Scientist: The target is an mRNA interferase from Bacillota, with this sequence: MLFKQGDIVFMDFNPIRGHEQAGRRPALIVSNNDYNRIMGLYIVCPITNNTKVFPSHVLLPSGLSTTGAVLCEHVRTVDIGKRNPIKKEECPASTLDEVLEIVESLF

The starting minibinder is: DPRLEKQRAKLRRSAAEAERAEIRLSRALMAFEAAGGTDPKLEKRWEKRVRQYDRAVVRTFLLLKELSRLEAEIASQ

Modelled complex:
């Protein structure tokens, strides 16, 4: 298993509506470990420093090497192996829980 | 459990479709921008790809919710 729920991972993103979230950038793994292992897929939320204030954005806490906000409304399933993934760090549990609650509320 | 395997297969296929939709969308955007960002045929193609991508993402997530519900049901047995 390459990555775990709560990992912040650098990976490649394609431009889709503009270039703001495109290129090589961090994302938070939100899918649980059994899902990741069994499916070979990951569900991620991109992280960006160029954000407007939105209810679905969760700011990363101070003290992490990664800065910015988790874009919960941009949650998506990825084949992470095709995106040149590199683990950066682990997200604190309280921040992960906040993200999970918001992602759950969107569906 | 064969219900889990069926649902997992659906989810894998849908995720693959969403990945392909993302690639096609990215190509359409880049073509529109490379042509100067004013060509109405390329803009309509890009807009069509946006709709296709959005539908694929929603479908994949709904299948994920179905898998999660089935997993919880089986775990409670």
């Amino acid at each position: 298993m390459l990555f775990k729920q709560g990992d912040i991972v650098f990976m490649d993103f394609n431009p889709i509506r503009g270039h703001e979230q495109a290129g090589r950038r961090p994302a938070l793994i939100v899918s649980n470990n059994d899902y990741n292992r069994i499916m070979g897929l990951y569900i991620v939320c991109p992280i960006t420093n160029n954000t407007k204030v939105f209810p679905s954005h969760v700011l990363l806490p101070s003290g992490l090497s990664t800065t910015g906000a988790v874009l919960c409304e941009h949650v998506r399933t990825v084949d992470i192996g095709k995106r040149n993934p590199i683990k950066k760090e682990e997200c604190p549990a309280s921040t992960l829980d906040e993200v999970l609650e918001i992602v759950e509320s969107l569906f | 459990d064969p219900r889990l395997e069926k649902q997992r297969a659906k989810l894998r296929r849908s995720a693959a479709e969403a990945e392909r939709a993302e690639i096609r969308l990215s190509r359409a955007l880049m073509a529109f921008e490379a042509a100067g960002g004013t060509d109405p045929k390329l803009e309509k193609r890009w807009e069509k790809r946006v709709r296709q991508y959005d539908r694929a993402v929603v479908r994949t997530f709904l299948l994920l919710k179905e898998l999660s519900r089935l997993e919880a049901e089986i775990a409670s047995q």

Colleague: All structures and outcomes here come from comparing computed models of the interface, and none is measured.

Scientist: The first trial is E22N. The binder's Glu22 forms salt bridges with the target's Arg76 and Arg83 and hydrogen-bonds to its Asn14. Would binding suffer?

Colleague: Yes, it is predicted to suffer, so the starting design stays as the incumbent. The variant has no reliable placement on the target. Asparagine is shorter and uncharged, so it probably cannot hold the two arginines.

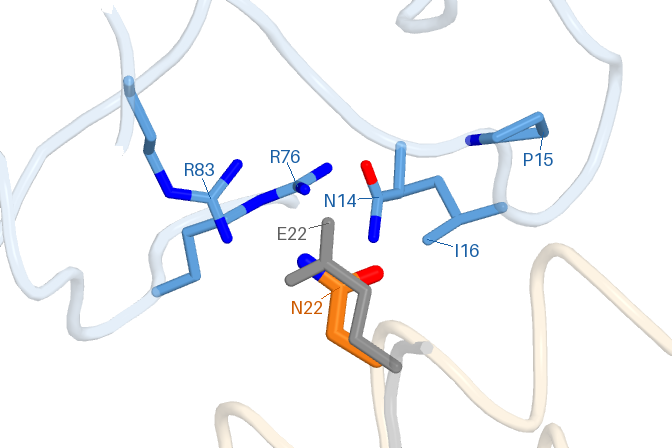
E22N, with the old side chain gray, the new one orange, and target residues Asn14, Pro15, Ile16, Arg76 and Arg83 blue. The close-ups each come from a single predicted structure, whose polar contacts are dashed; the text follows the consensus of the predictions, so the two can differ.

Scientist: R12I+E22L changes that glutamate along with binder Arg12, which hydrogen-bonds to the target's Ile38 backbone and lies against its Met39. Does the pair strengthen the hold?

Colleague: No, predicted binding gets weaker, and the pair is dropped. The binding geometry is uncertain. Neither new side chain can form hydrogen bonds or salt bridges, so either mutation could be responsible.

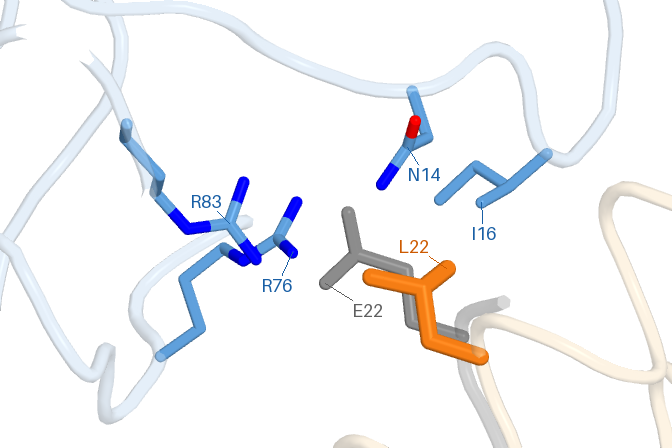
E22L, with the variant overlaid on the earlier design's pose, beside target Asn14, Ile16, Arg76 and Arg83.

Scientist: Binder Glu19 pairs with target Arg83 and hydrogen-bonds to the Asp79 backbone, while binder Val57 only grazes target Val75. Does E19H+V57W reduce binding?

Colleague: Yes, it reduces computed binding, and the incumbent stays. No dependable arrangement emerges. Losing the negative charge may hurt, or tryptophan may crowd the interface, but this trial cannot separate the two.

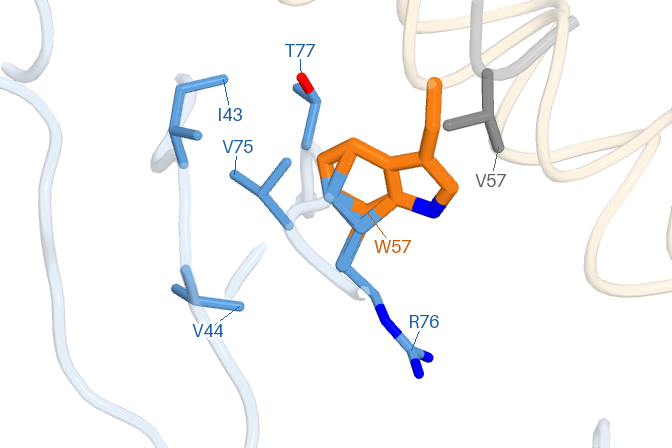
V57W near target Ile43, Val44, Val75, Arg76 and Thr77.

Scientist: Binder Arg8, early in the first helix, rests against target Ile38 and Met39. Does R8E make a better binder?

Colleague: No, a worse one by prediction, so Arg8 stays. This variant cannot be placed with confidence either. Arginine's long side chain may cover those hydrophobic residues in a way the shorter glutamate cannot.

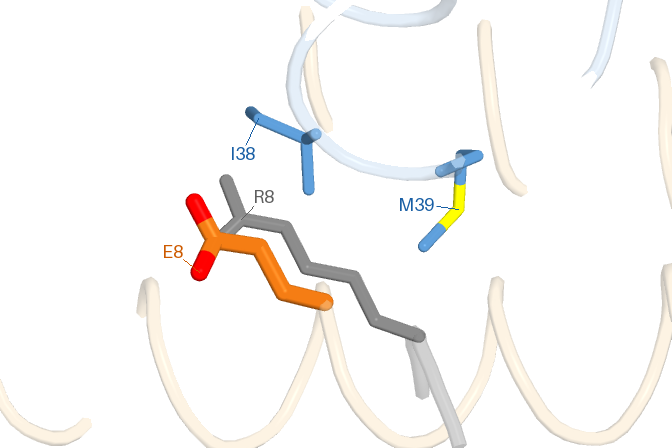
R8E beside target Ile38 and Met39.

Scientist: Binder Leu11 touches target Tyr35 and Met39, and binder Ala18 has no consistent partner. With L11I+A18E, would binding suffer?

Colleague: No, it is predicted to improve greatly, and this becomes the incumbent. Ile11 keeps only Met39, while Glu18 hydrogen-bonds to the backbone of target Thr77. Binder Glu19 trades target Asp79 and Arg83 for a salt bridge with Lys82, and binder Phe61 loses target Val75. The new bond to a target strand could explain the gain, though neither mutation is tested alone.

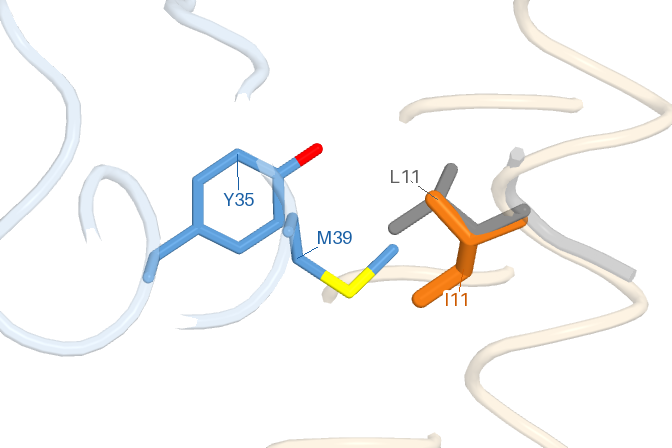
L11I beside target Tyr35 and Met39.

Scientist: Binder Met30 just brushes target Pro15. Does M30Q strengthen the new incumbent's hold?

Colleague: No, modelled binding gets weaker, so Met30 is retained. Gln30 finds no lasting contact, and binder Glu33 loses its hydrogen bond to target His19. The polar replacement may unsettle this end of the helix against the target's loop.

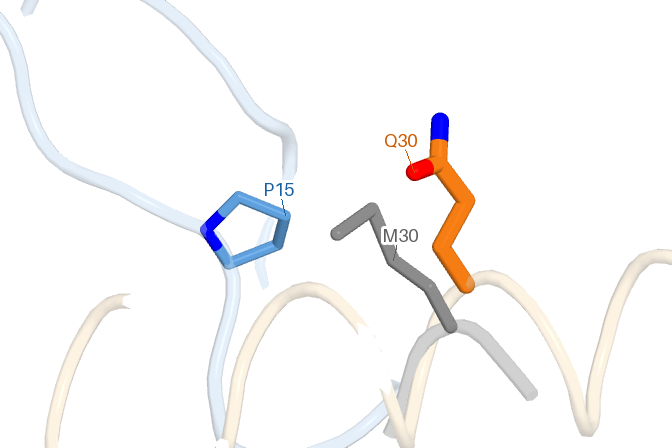
M30Q next to target Pro15.

Scientist: On the binder's second helix, Leu64 sits against target Tyr35 and Ile43. Does L64T reduce binding?

Colleague: No, it increases predicted binding by a large margin and is carried forward. Thr64 touches the same residues, while binder Ser26 gains contact with target Asn14 and binder Lys65 hydrogen-bonds to the backbone of target Glu104. A smaller side chain perhaps lets both helices settle more closely.

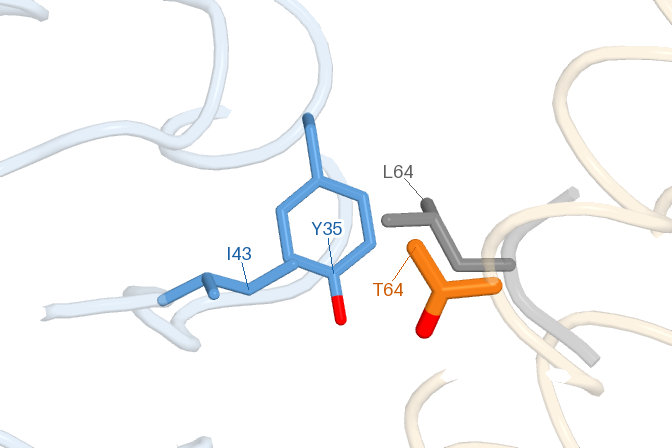
L64T with target Tyr35 and Ile43.

Scientist: Binder Phe61 now contacts target Val103 and Phe107. Does F61L make this a better binder?

Colleague: Yes, in the predictions it does, and it joins the incumbent. Leu61 nestles against target Ile43, Val75 and Phe107. Binder Val57 now meets target Arg76, and binder Thr64 hydrogen-bonds to target Tyr35. Binder Lys65 gives up Glu104 and leans on Phe107, which binder Val58 no longer holds. Leucine probably fits this hydrophobic patch better than the rigid ring does.

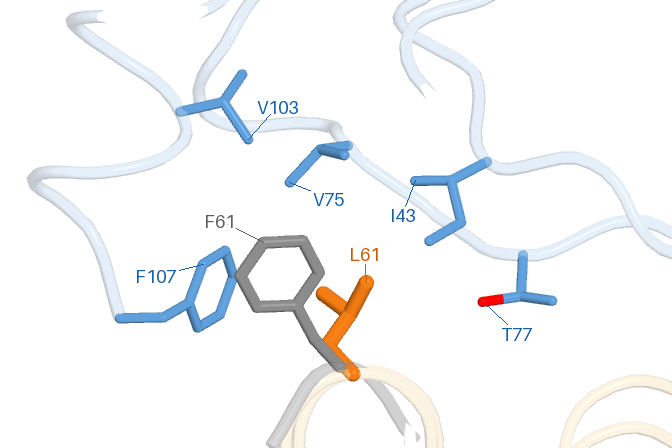
F61L among target Ile43, Val75, Thr77, Val103 and Phe107.

Scientist: Binder Glu22 still engages target Asn14, Arg76 and Arg83, and binder Lys65 both touches target Phe107 and hydrogen-bonds to its backbone. Would binding suffer with E22I+K65I?

Colleague: Yes, it is expected to, and neither mutation is kept. Ile22 touches target Asn14 and Ile16, and Ile65 stays against Phe107, but the polar bonds at both positions are gone. Binder Glu18 and Asp54 also lose target Thr77 and Arg17, respectively, and binder Glu19 switches back to Arg83. Hydrophobic contact seems a poor substitute for that network.

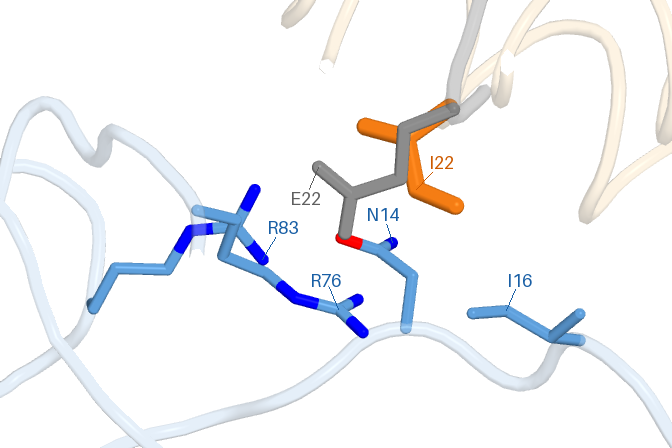
E22I beside target Asn14, Ile16, Arg76 and Arg83.

Scientist: E22I+Y53F combines the same glutamate mutation with one at binder Tyr53, which lies on target Ile16 and hydrogen-bonds to Arg76. Does that strengthen the hold?

Colleague: No, computed binding weakens, and the incumbent stands. Ile22 again meets Asn14 and Ile16, while Phe53 touches Ile16 and Arg76. Glu18 loses its backbone bond, and Glu19 switches partners as before. Both mutations take a polar partner from target Arg76, a plausible cost, though this trial alone cannot apportion it.

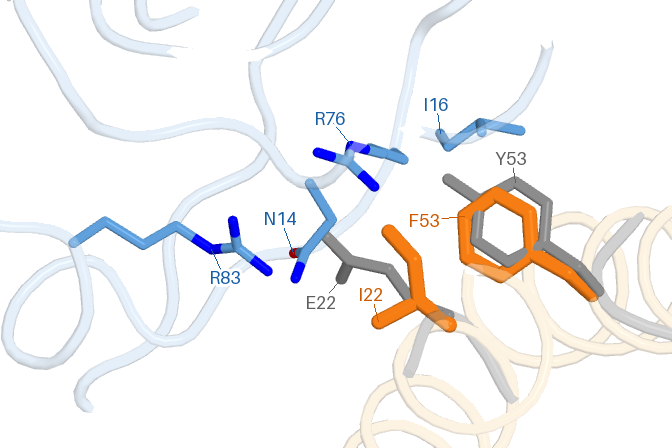
E22I+Y53F with target Asn14, Ile16, Arg76 and Arg83.

Scientist: Binder Leu61 occupies the patch formed by target Ile43, Val75 and Phe107. Does L61Q reduce binding?

Colleague: Yes, predicted binding falls sharply, so Leu61 stays. The variant has no trustworthy pose. Glutamine is close to leucine in size, which suggests that the trouble is burying a polar amide among hydrophobic side chains.

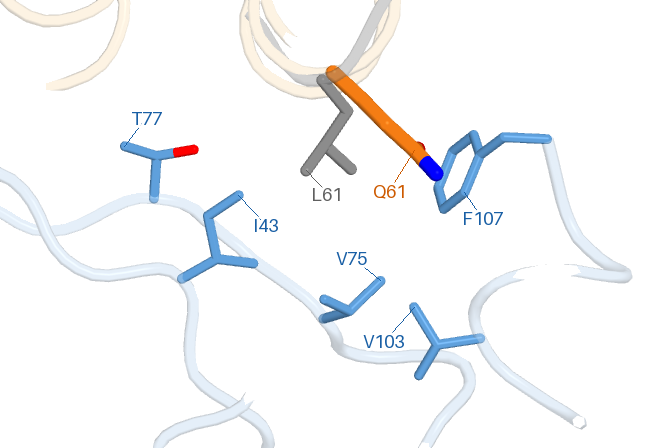
L61Q, with the variant overlaid on the earlier design's pose, among target Ile43, Val75, Thr77, Val103 and Phe107.

Scientist: Does L61S, replacing the same leucine on that patch, make a better binder?

Colleague: No, a far worse one in the model, and it is set aside. Its position on the target is again unresolved. Serine is both polar and small, so it would likely leave the patch uncovered.

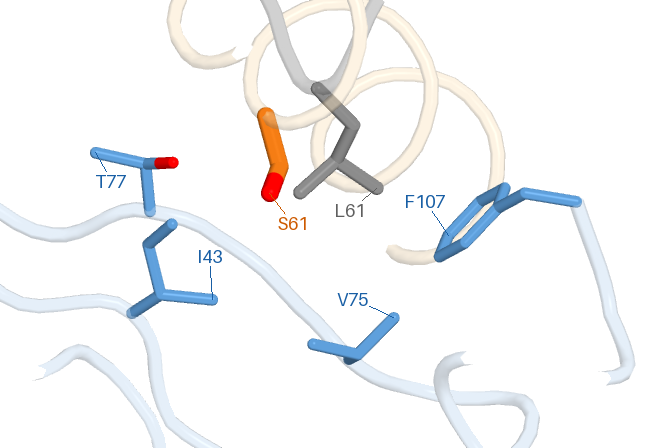
L61S near target Ile43, Val75, Thr77 and Phe107.

Scientist: Binder Leu25 touches target Ile16, and binder Glu33 has no stable contact in the incumbent. If L25A+E33R were made, would binding suffer?

Colleague: No, predicted binding would actually improve, making this the incumbent. Ala25 still touches Ile16, and Arg33 lies against target Gly18 and hydrogen-bonds to its backbone. Binder Glu18 gains a salt bridge with target Arg76, and binder Glu22 reaches Ile16 and the Asn14 backbone, although binder Ser26 loses its packing against target Pro15. The smaller alanine may let the loop approach while arginine secures it, but their separate contributions are unknown.

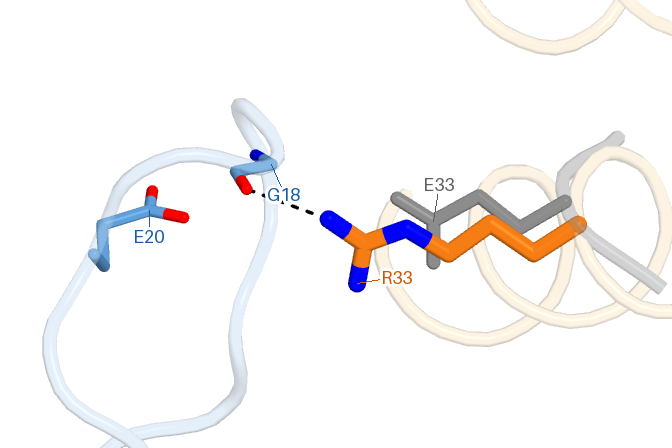
E33R beside target Gly18 and Glu20.

Scientist: R33S replaces that binder arginine, with its packing and backbone bond at target Gly18. Does it strengthen the hold?

Colleague: No, modelled binding stays roughly where it was, and the incumbent keeps Arg33. Ser33 only skims target His19, while binder Glu22 loses the Asn14 backbone bond and binder Ala25 loses Ile16. The Gly18 contacts appear dispensable, which cautions against crediting arginine for the previous gain.

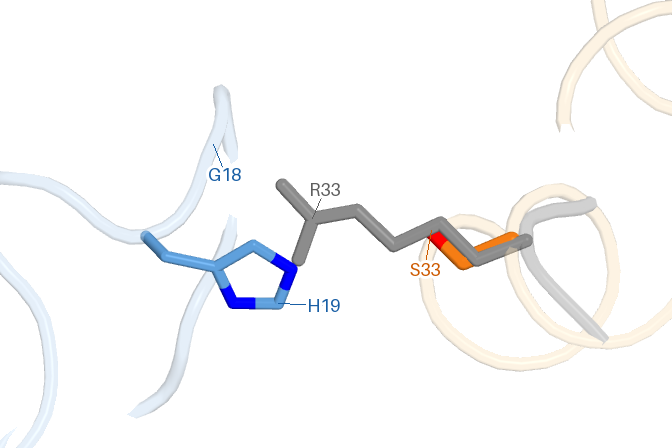
R33S near target Gly18 and His19.

Scientist: Binder Val58 makes only glancing contact with target Phe107. Does V58I reduce binding?

Colleague: No, predicted binding holds, though without a gain Val58 stays. Ile58 has no persistent partner, so the extra carbon probably adds nothing to the interface.

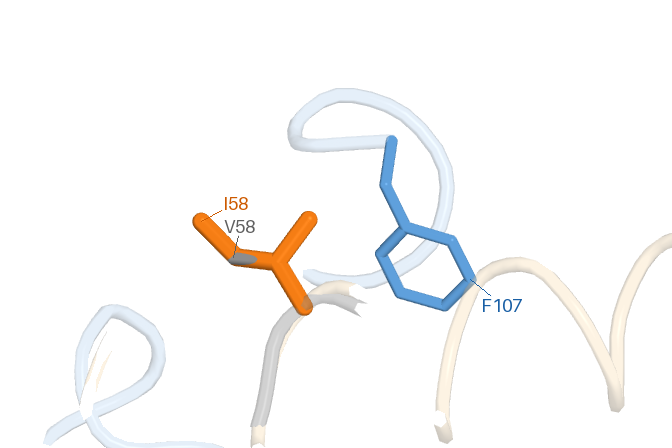
V58I next to target Phe107.

Scientist: Neither Pro2 nor Glu43 of the binder has a steady contact with the target. Does P2E+E43K make a better binder?

Colleague: No, it is computed to be about the same, and the incumbent is unchanged. Neither new residue engages the target, so these charges presumably lie too far away to matter.

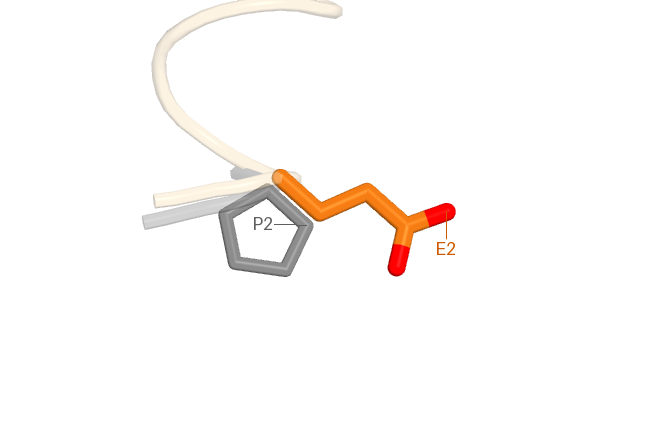
P2E, with no target residue close enough to be drawn.

Scientist: Binder Tyr53 now rests on target Ile16 and Arg76 and hydrogen-bonds to that arginine. Would binding suffer with Y53F alone?

Colleague: No, it is predicted to hold steady, and Tyr53 remains. Phe53 keeps both packing contacts, so the hydroxyl seems unnecessary. That points to E22I as the likelier cost in E22I+Y53F, although the incumbent has changed in between.

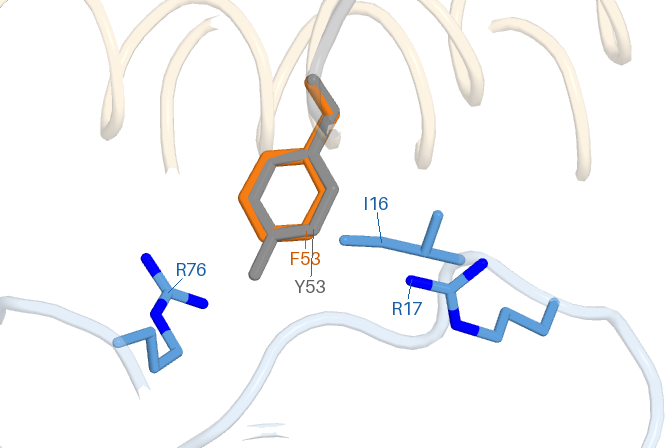
Y53F with target Ile16, Arg17 and Arg76.

Scientist: Which design ranks best overall?

Colleague: The one carrying L11I+A18E+L25A+E33R+F61L+L64T. It is predicted to bind far better than the start, with a confidently modelled interface. Its sequence is: DPRLEKQRAKIRRSAAEEERAEIRASRALMAFRAAGGTDPKLEKRWEKRVRQYDRAVVRTLLLTKELSRLEAEIASQ

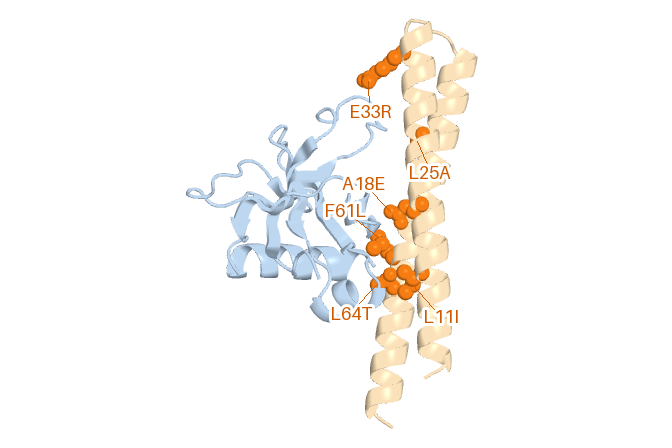
The whole final complex, with the target pale blue, the binder pale orange, and side chains that differ from the start as orange spheres.

Scientist: What does this target want from a binder?

Colleague: The predictions favor a medium-sized hydrophobic side chain at binder position 61, against target Ile43, Val75 and Phe107. Leucine outranks phenylalanine there, and polar glutamine and serine fare far worse. Nearby, at position 64, they strongly favor threonine over leucine, facing target Tyr35.

They also favor acidic side chains on the first helix, opposite target Arg76, Lys82 and Arg83. Every variant that replaces binder Glu22 ranks lower, whether with asparagine, leucine or isoleucine. Binder Glu18 and Glu19 extend that network, though the evidence for each comes from paired mutations.

On either side, the best model has binder Arg8, Ile11 and Arg12 covering target Met39, while binder Ala25, Leu29 and the ring at position 53 surround target Ile16. That ring can be tyrosine or phenylalanine, and positions 2, 33, 43 and 58 also tolerate the mutations tried. What the predictions advise against is glutamate at 8, glutamine at 30, losing the charge at 22 and, above all, a polar residue at 61.